The starting design was a 63-residue minibinder whose two helices lay across a DUF2577 domain-containing protein from Paenibacillus.

Target sequence: MLDIIKQASLGAVSNTNPVAFSYGTVVGAQPLQIQVEQRFILTGPALVVPESMMESRTLFEGREILLRRGLAAGDRVLLVRMQGGQSYIVLDRLVDL

Starting binder: SREAEAAIEELLRIYEGKIELLRILVRNHPGDEEIQEVLRILERNKRVRAAEARRALEEVRRQ

Folding the sequences together gives this model.
């Protein structure tokens, strides 16, 4: 479940390719495209979307309730660059004020 | 209800796992302000997301 995030965290202790946190904005959802800090756009192969960032629904008193919506254009996200620099994990969606 | 409580507990467990990993990073890199900021963001997101989920479930019960 958190193995990918754990691997990124363990890489940070080596100092050869430390973990880099970055912020991004979802610019498209299908396919998922995330612009990283006004620099570049990440697409499918470069993005690791953990199950915790996917849409989740539950049944409650016979009704389907949306507990967490999927990523959508305009969302701001926190990213973790994996050791090796080729993939980014979407760690969480930021809360809007 | 039990289904609602289980859903919120699962959301909290996911955040607690992420937060625990970040706490390990903070301990191993005590001067790194970026890691501490990310931990604070996750702790805030956990609280906000849990409150949102609870409100959504309460709204269904009133209707």
């Amino acid at each position: 479940m958190l193995d990918i995030i754990k691997q990124a965290s363990l890489g940070a202790v080596s100092n050869t390719n430390p973990v880099a946190f970055s912020y991004g904005t979802v610019v498209g959802a299908q396919p998922l495209q995330i612009q990283v800090e006004q620099r570049f756009i990440l697409t499918g192969p470069a993005l690791v979307v953990p199950e915790s960032m996917m849409e989740s629904r539950t049944l409650f008193e016979g009704r389907e309730i949306l507990l967490r919506r999927g990523l959508a254009a305009g969302d701001r996200v926190l990213l973790v660059r994996m050791q090796g620099g080729q993939s980014y994990i979407v760690l969480d969606r930021l809360v809007d004020l | 209800s039990r289904e609602a409580e289980a859903a919120i507990e699962e959301l909290l467990r996911i955040y607690e796992g992420k937060i625990e990993l970040l706490r390990i990073l903070v301990r191993n890199h005590p001067g790194d302000e970026e890691i501490q900021e990310v931990l604070r963001i996750l702790e805030r997101n956990k609280r906000v997301r849990a409150a949102e989920a609870r409100r959504a479930l309460e709204e269904v019960r009133r209707q």

All structures and binding outcomes described here were computed, and none was measured.

On helix 1, binder K18 hydrogen-bonded to target S52 and the backbone of L91, while binder Y15 bonded to target D92. On helix 2, binder V38 and L42 covered a hydrophobic patch of target F21, L78 and L91, and binder N45 and R49 bonded to the backbone of target R93. The end of that helix rested against target F60, R63 and I65. Each candidate was compared with the baseline, the best design up to that point.

The first candidate carried H29->F, at a binder loop residue that grazed target A12 and V13. Predicted binding was about the same, and the mutation was not kept. The phenylalanine settled against target A12, V19 and F21, but the pose shifted and binder Y15 lost target D92, so gains and losses may have cancelled.

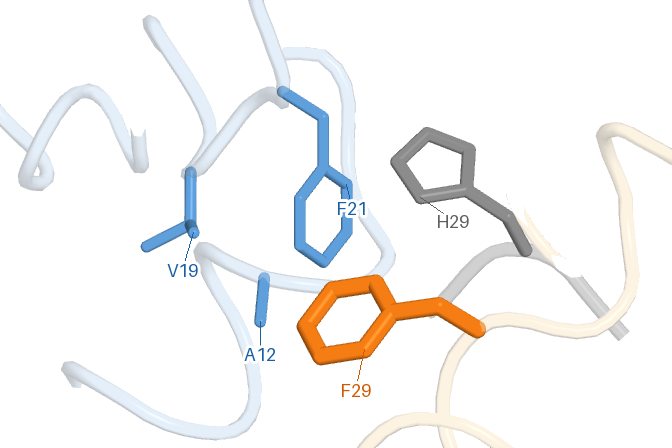
H29->F near target A12, V19 and F21, with the old binder overlaid on the new pose, the old side chain gray, the new one orange and target residues blue. Throughout, dashed lines are the polar contacts of just the one model drawn; the text follows the consensus of the predictions, so the two can differ.

Next came K18->Q, V38->T and N45->M. The lysine had engaged target S52 and L91, the valine target F21 and L78, and the asparagine target D92, R93 and V95. Predicted binding was weaker, so the baseline stood. In a shifted pose, the glutamine kept only the bond to target S52, the threonine traded hydrophobic packing for a bond to target Y23, and the methionine made no hydrogen bonds. Any of these losses could have been responsible.

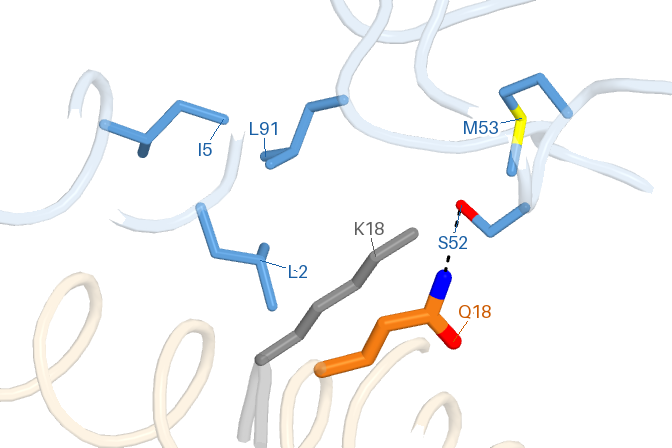
K18->Q among target L2, I5, S52, M53 and L91.

K18->L, L21->F and L42->F replaced the same lysine, a leucine against target L2 and I5, and another against target L91 and D92. The combination was predicted to destabilize the complex greatly and was dropped. The binder could not be placed reliably, leaving no contacts to interpret, though lost hydrogen bonds and added bulk were plausible causes.

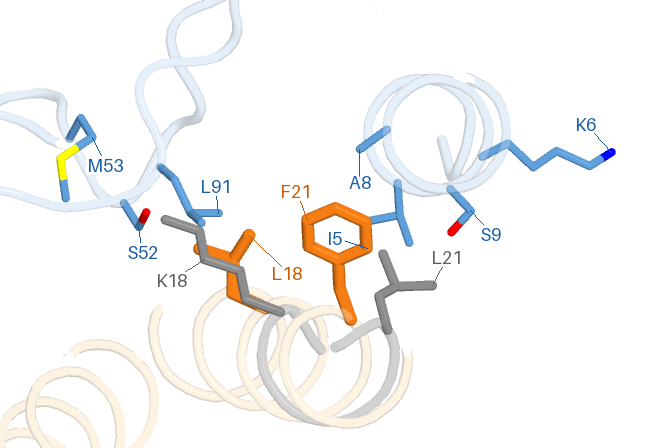
K18->L and L21->F with target I5, S9, S52 and L91.

L25->P, E34->P and I41->P altered residues lying against target S9, F21 and Y23, respectively. Predicted binding was far weaker, and the baseline was retained. No dependable bound arrangement emerged. Proline lacks the backbone NH that a helix uses for hydrogen bonding, so these mutations may have disrupted the fold.

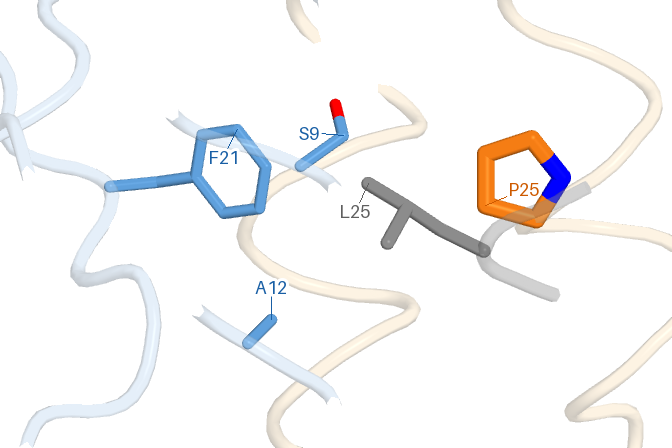
L25->P overlaid on the earlier design's pose, near target S9, A12 and F21.

R61->A shortened a binder arginine that touched target F60 and formed a salt bridge with target E61. Predicted binding hardly changed, and the arginine stayed. Alanine still reached target F60, suggesting that the salt bridge added little, as is common where water competes for the charges.

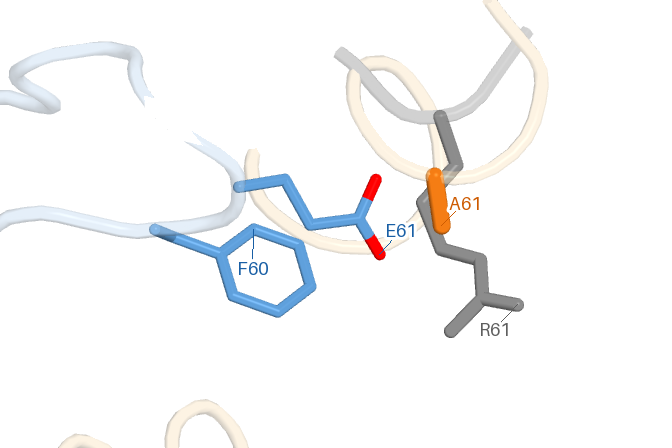
R61->A beside target F60 and E61.

V60->A trimmed a binder residue nestled against target F60, R63 and I65. This was predicted to stabilize the complex, and the candidate became the baseline. The alanine still contacted target F60 and I65, and its backbone now hydrogen-bonded to target R63. Binder E3 also gained a backbone bond to target T58. The smaller side chain may have let the helix end sit more comfortably.

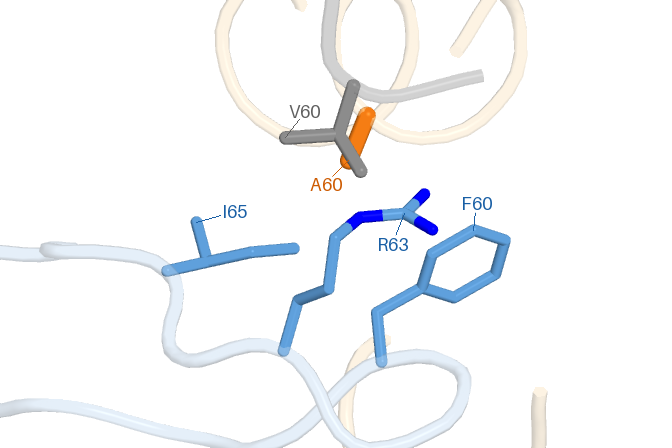
V60->A with target F60, R63 and I65.

I14->P changed a helix 1 residue resting on target S52. Predicted binding was stronger, and the proline was carried forward. It touched the same serine, while binder L11 gained target L67 and binder E3 moved from target T58 to F60 and the backbone of E61. Although proline usually strains a helix, here it may have adjusted the path of helix 1 favorably.

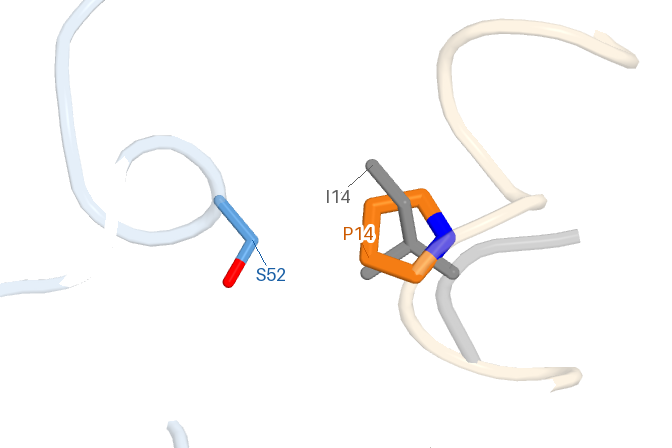
I14->P next to target S52.

E37->R reversed the charge of a binder residue with no consistent target contact. Predicted binding stayed level, so the glutamate remained. The arginine only brushed target Y23, probably too lightly to matter.

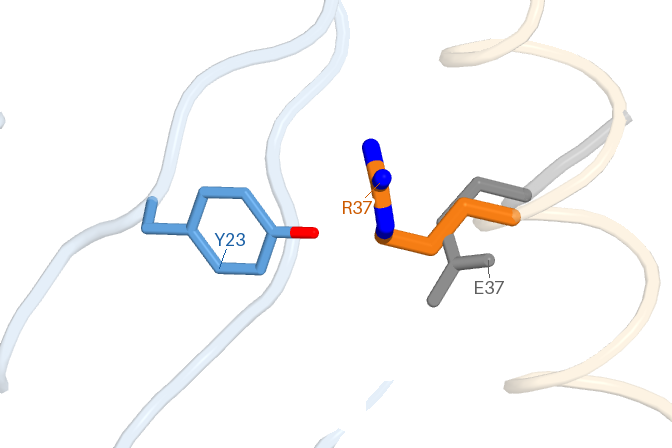
E37->R near target Y23.

L21->A, A53->W and A56->K came together. The leucine by now had no persistent partner, while the alanines skimmed the target strand, one at L67 and the other at I65 and L66. The set was predicted to stabilize the complex, and all three entered the baseline. The new alanine touched target I5. The tryptophan and lysine each lay against target L67 and bonded to its backbone, with the tryptophan also reaching target R68. Binder R49 gained a salt bridge to target D92 and a bond to the backbone of target L94. Fuller coverage of the strand likely helped, but no mutation was isolated.

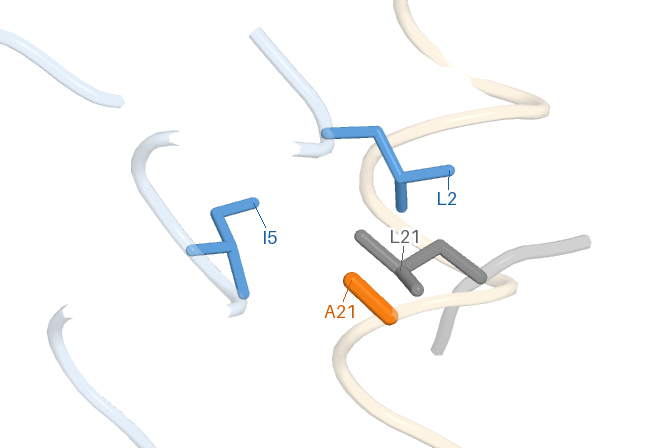
L21->A with target L2 and I5.

E3->V removed a glutamate that touched target F60 and bonded to the backbone of target E61, close to that residue's negative charge. There was no appreciable change in predicted binding, and the baseline held. The valine made no lasting contact, and binder A4 lost target F60. Relief of charge repulsion may have offset those losses.

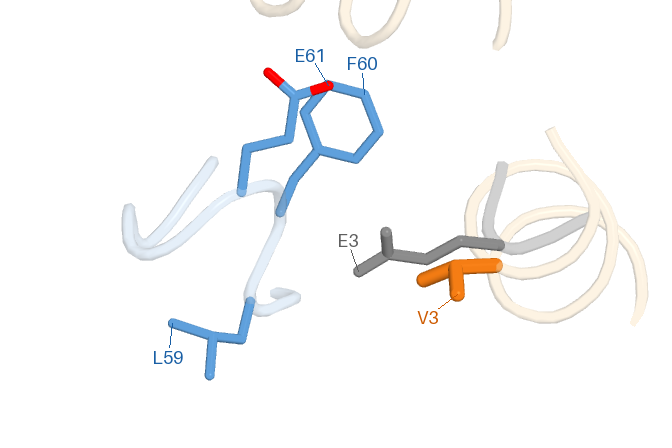
E3->V near target L59, F60 and E61.

L57->Y replaced a leucine seated among target F60, I65 and L67. Predicted binding weakened, so the leucine was kept. Tyrosine reached the same partners and some contacts formed nearby, but binder K18 lost its bond to target S52, binder L42 left target L91, and binder E3 lost its bond to target E61. The larger ring may have nudged the binder away from those sites.

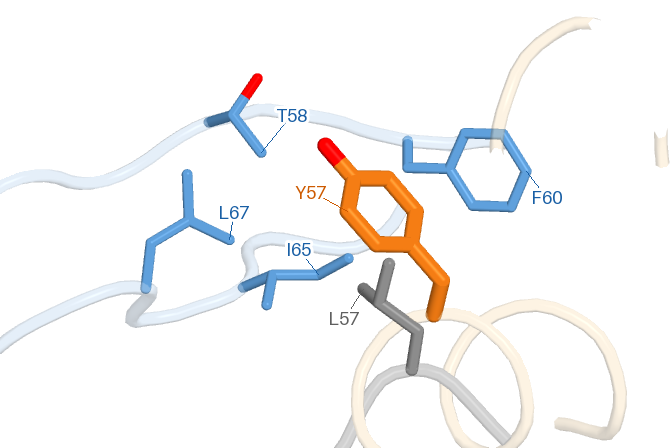
L57->Y among target T58, F60, I65 and L67.

Another candidate combined E34->Y, R49->Y and W53->L. The glutamate had touched target F21, the arginine had bonded to target D92, R93 and L94, and the tryptophan had engaged target L67 and R68. A large destabilization of the complex was predicted, and the set was discarded. Binder Y34 found no regular partner, binder Y49 only leaned on target V95, and binder L53 touched target L67 without a hydrogen bond. Binder K56 and L57 also lost target L67. Loosening both the polar network and the strand contacts probably contributed.

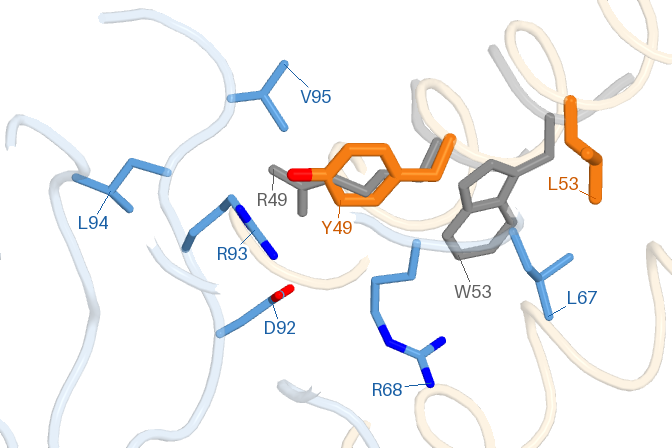
R49->Y and W53->L with target L67, R68 and D92 through V95.

K18->Q was then tried with I35->F and A60->M. The lysine had contacted target M1 and I5 as well as S52 and L91, the isoleucine had grazed target F21, and the alanine had met target F60, R63 and I65. Binding was predicted to be weaker, leaving the baseline in place. The glutamine touched target L91 but made neither hydrogen bond, the phenylalanine reached target V19 and F21, and the methionine lost target F60. Both candidates containing K18->Q fared worse, which pointed to the lysine without proving its role.

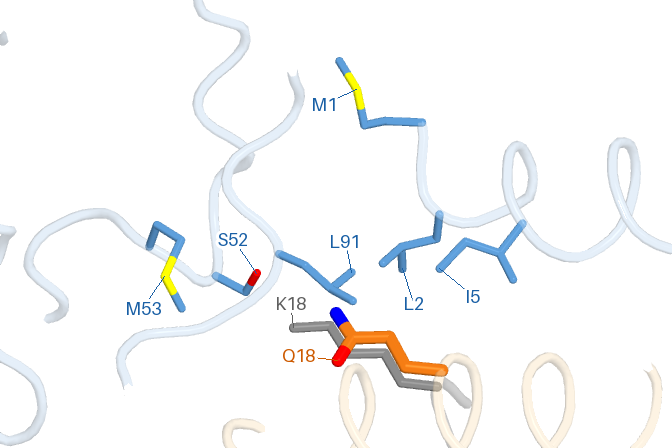
K18->Q with target M1, I5, S52 and L91.

L11->F enlarged a binder residue lying on target L67. Predicted binding was essentially unchanged, and the mutation was set aside. The phenylalanine kept that contact and added a backbone bond to target R68, but binder W53 and K56 lost their bonds to target L67, in what looked like an even trade.

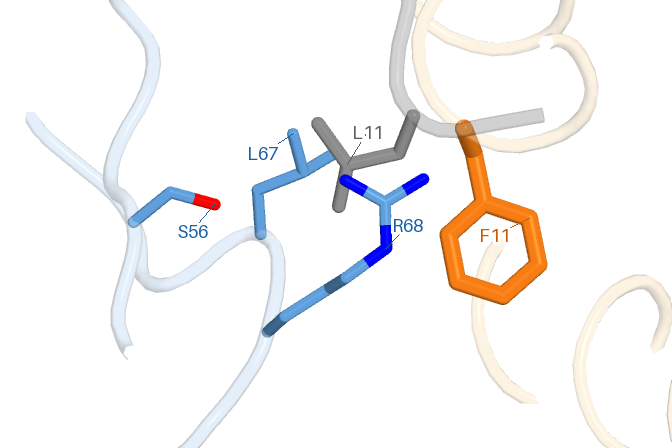
L11->F beside target S56, L67 and R68.

P14->L, G17->Y and V38->R changed the proline on target S52, a glycine just within reach of target L2, and the valine on target F21 and L78. Predicted binding was much weaker, and none was adopted. The leucine and tyrosine gained no partners, while the arginine kept the valine's and bonded to target Y23. Binder E3 and A4 lost target F60. Placing a charge on the hydrophobic patch or undoing the proline's effect could each have been costly.

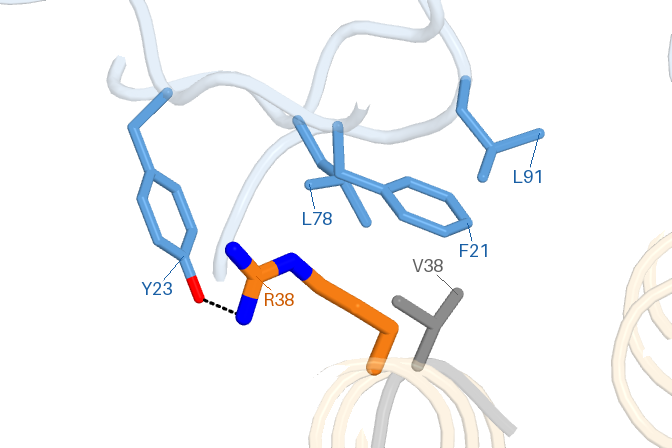
V38->R among target F21, Y23, L78 and L91.

L42->W replaced the leucine resting against target L91. On its own, it was predicted to destabilize the complex severely, and the leucine stayed. Tryptophan touched target L78, L91 and D92, but binder K18 lost its packing against target L91 and binder R49 its bond to target L94. The ring was probably too large for this site.

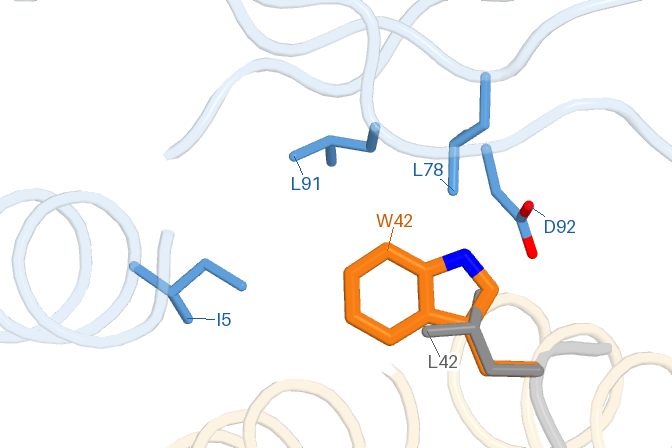
L42->W with target I5, L78, L91 and D92.

The best design overall carried I14->P, L21->A, A53->W, A56->K and V60->A. Its predicted binding was far stronger than that of the starting design, and its interface was modelled with confidence.

Final binder: SREAEAAIEELLRPYEGKIEALRILVRNHPGDEEIQEVLRILERNKRVRAAEWRRKLEEARRQ

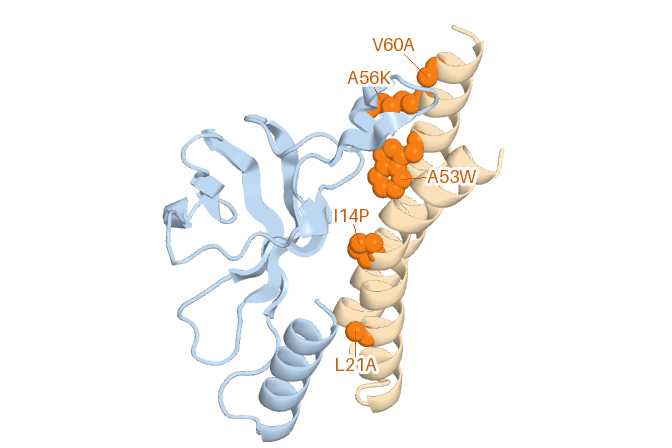
The final complex, with the target pale blue, the binder pale orange and side chains that differ from the start shown as orange spheres.

The predictions favored moderately sized aliphatic side chains on the target's hydrophobic patches: binder V38 and L42 over target F21, L78 and L91, and binder L57 with a small A60 around target F60 and I65. They also favored proline at binder position 14, opposite target S52. Hydrogen-bond donors appeared to carry much of the rest: binder K18 toward target S52 and L91, binder N45 and R49 toward target D92 through L94, and binder W53 and K56 along target L67. Those donors were only changed in combinations, so their individual worth remained uncertain. Single mutations at binder positions 3, 11, 29, 37 and 61 made little difference. The predictions argued most directly against large aromatics at binder positions 42 and 57 and, less conclusively, against polar or charged residues at 38, replacing K18, and prolines at 25, 34 and 41.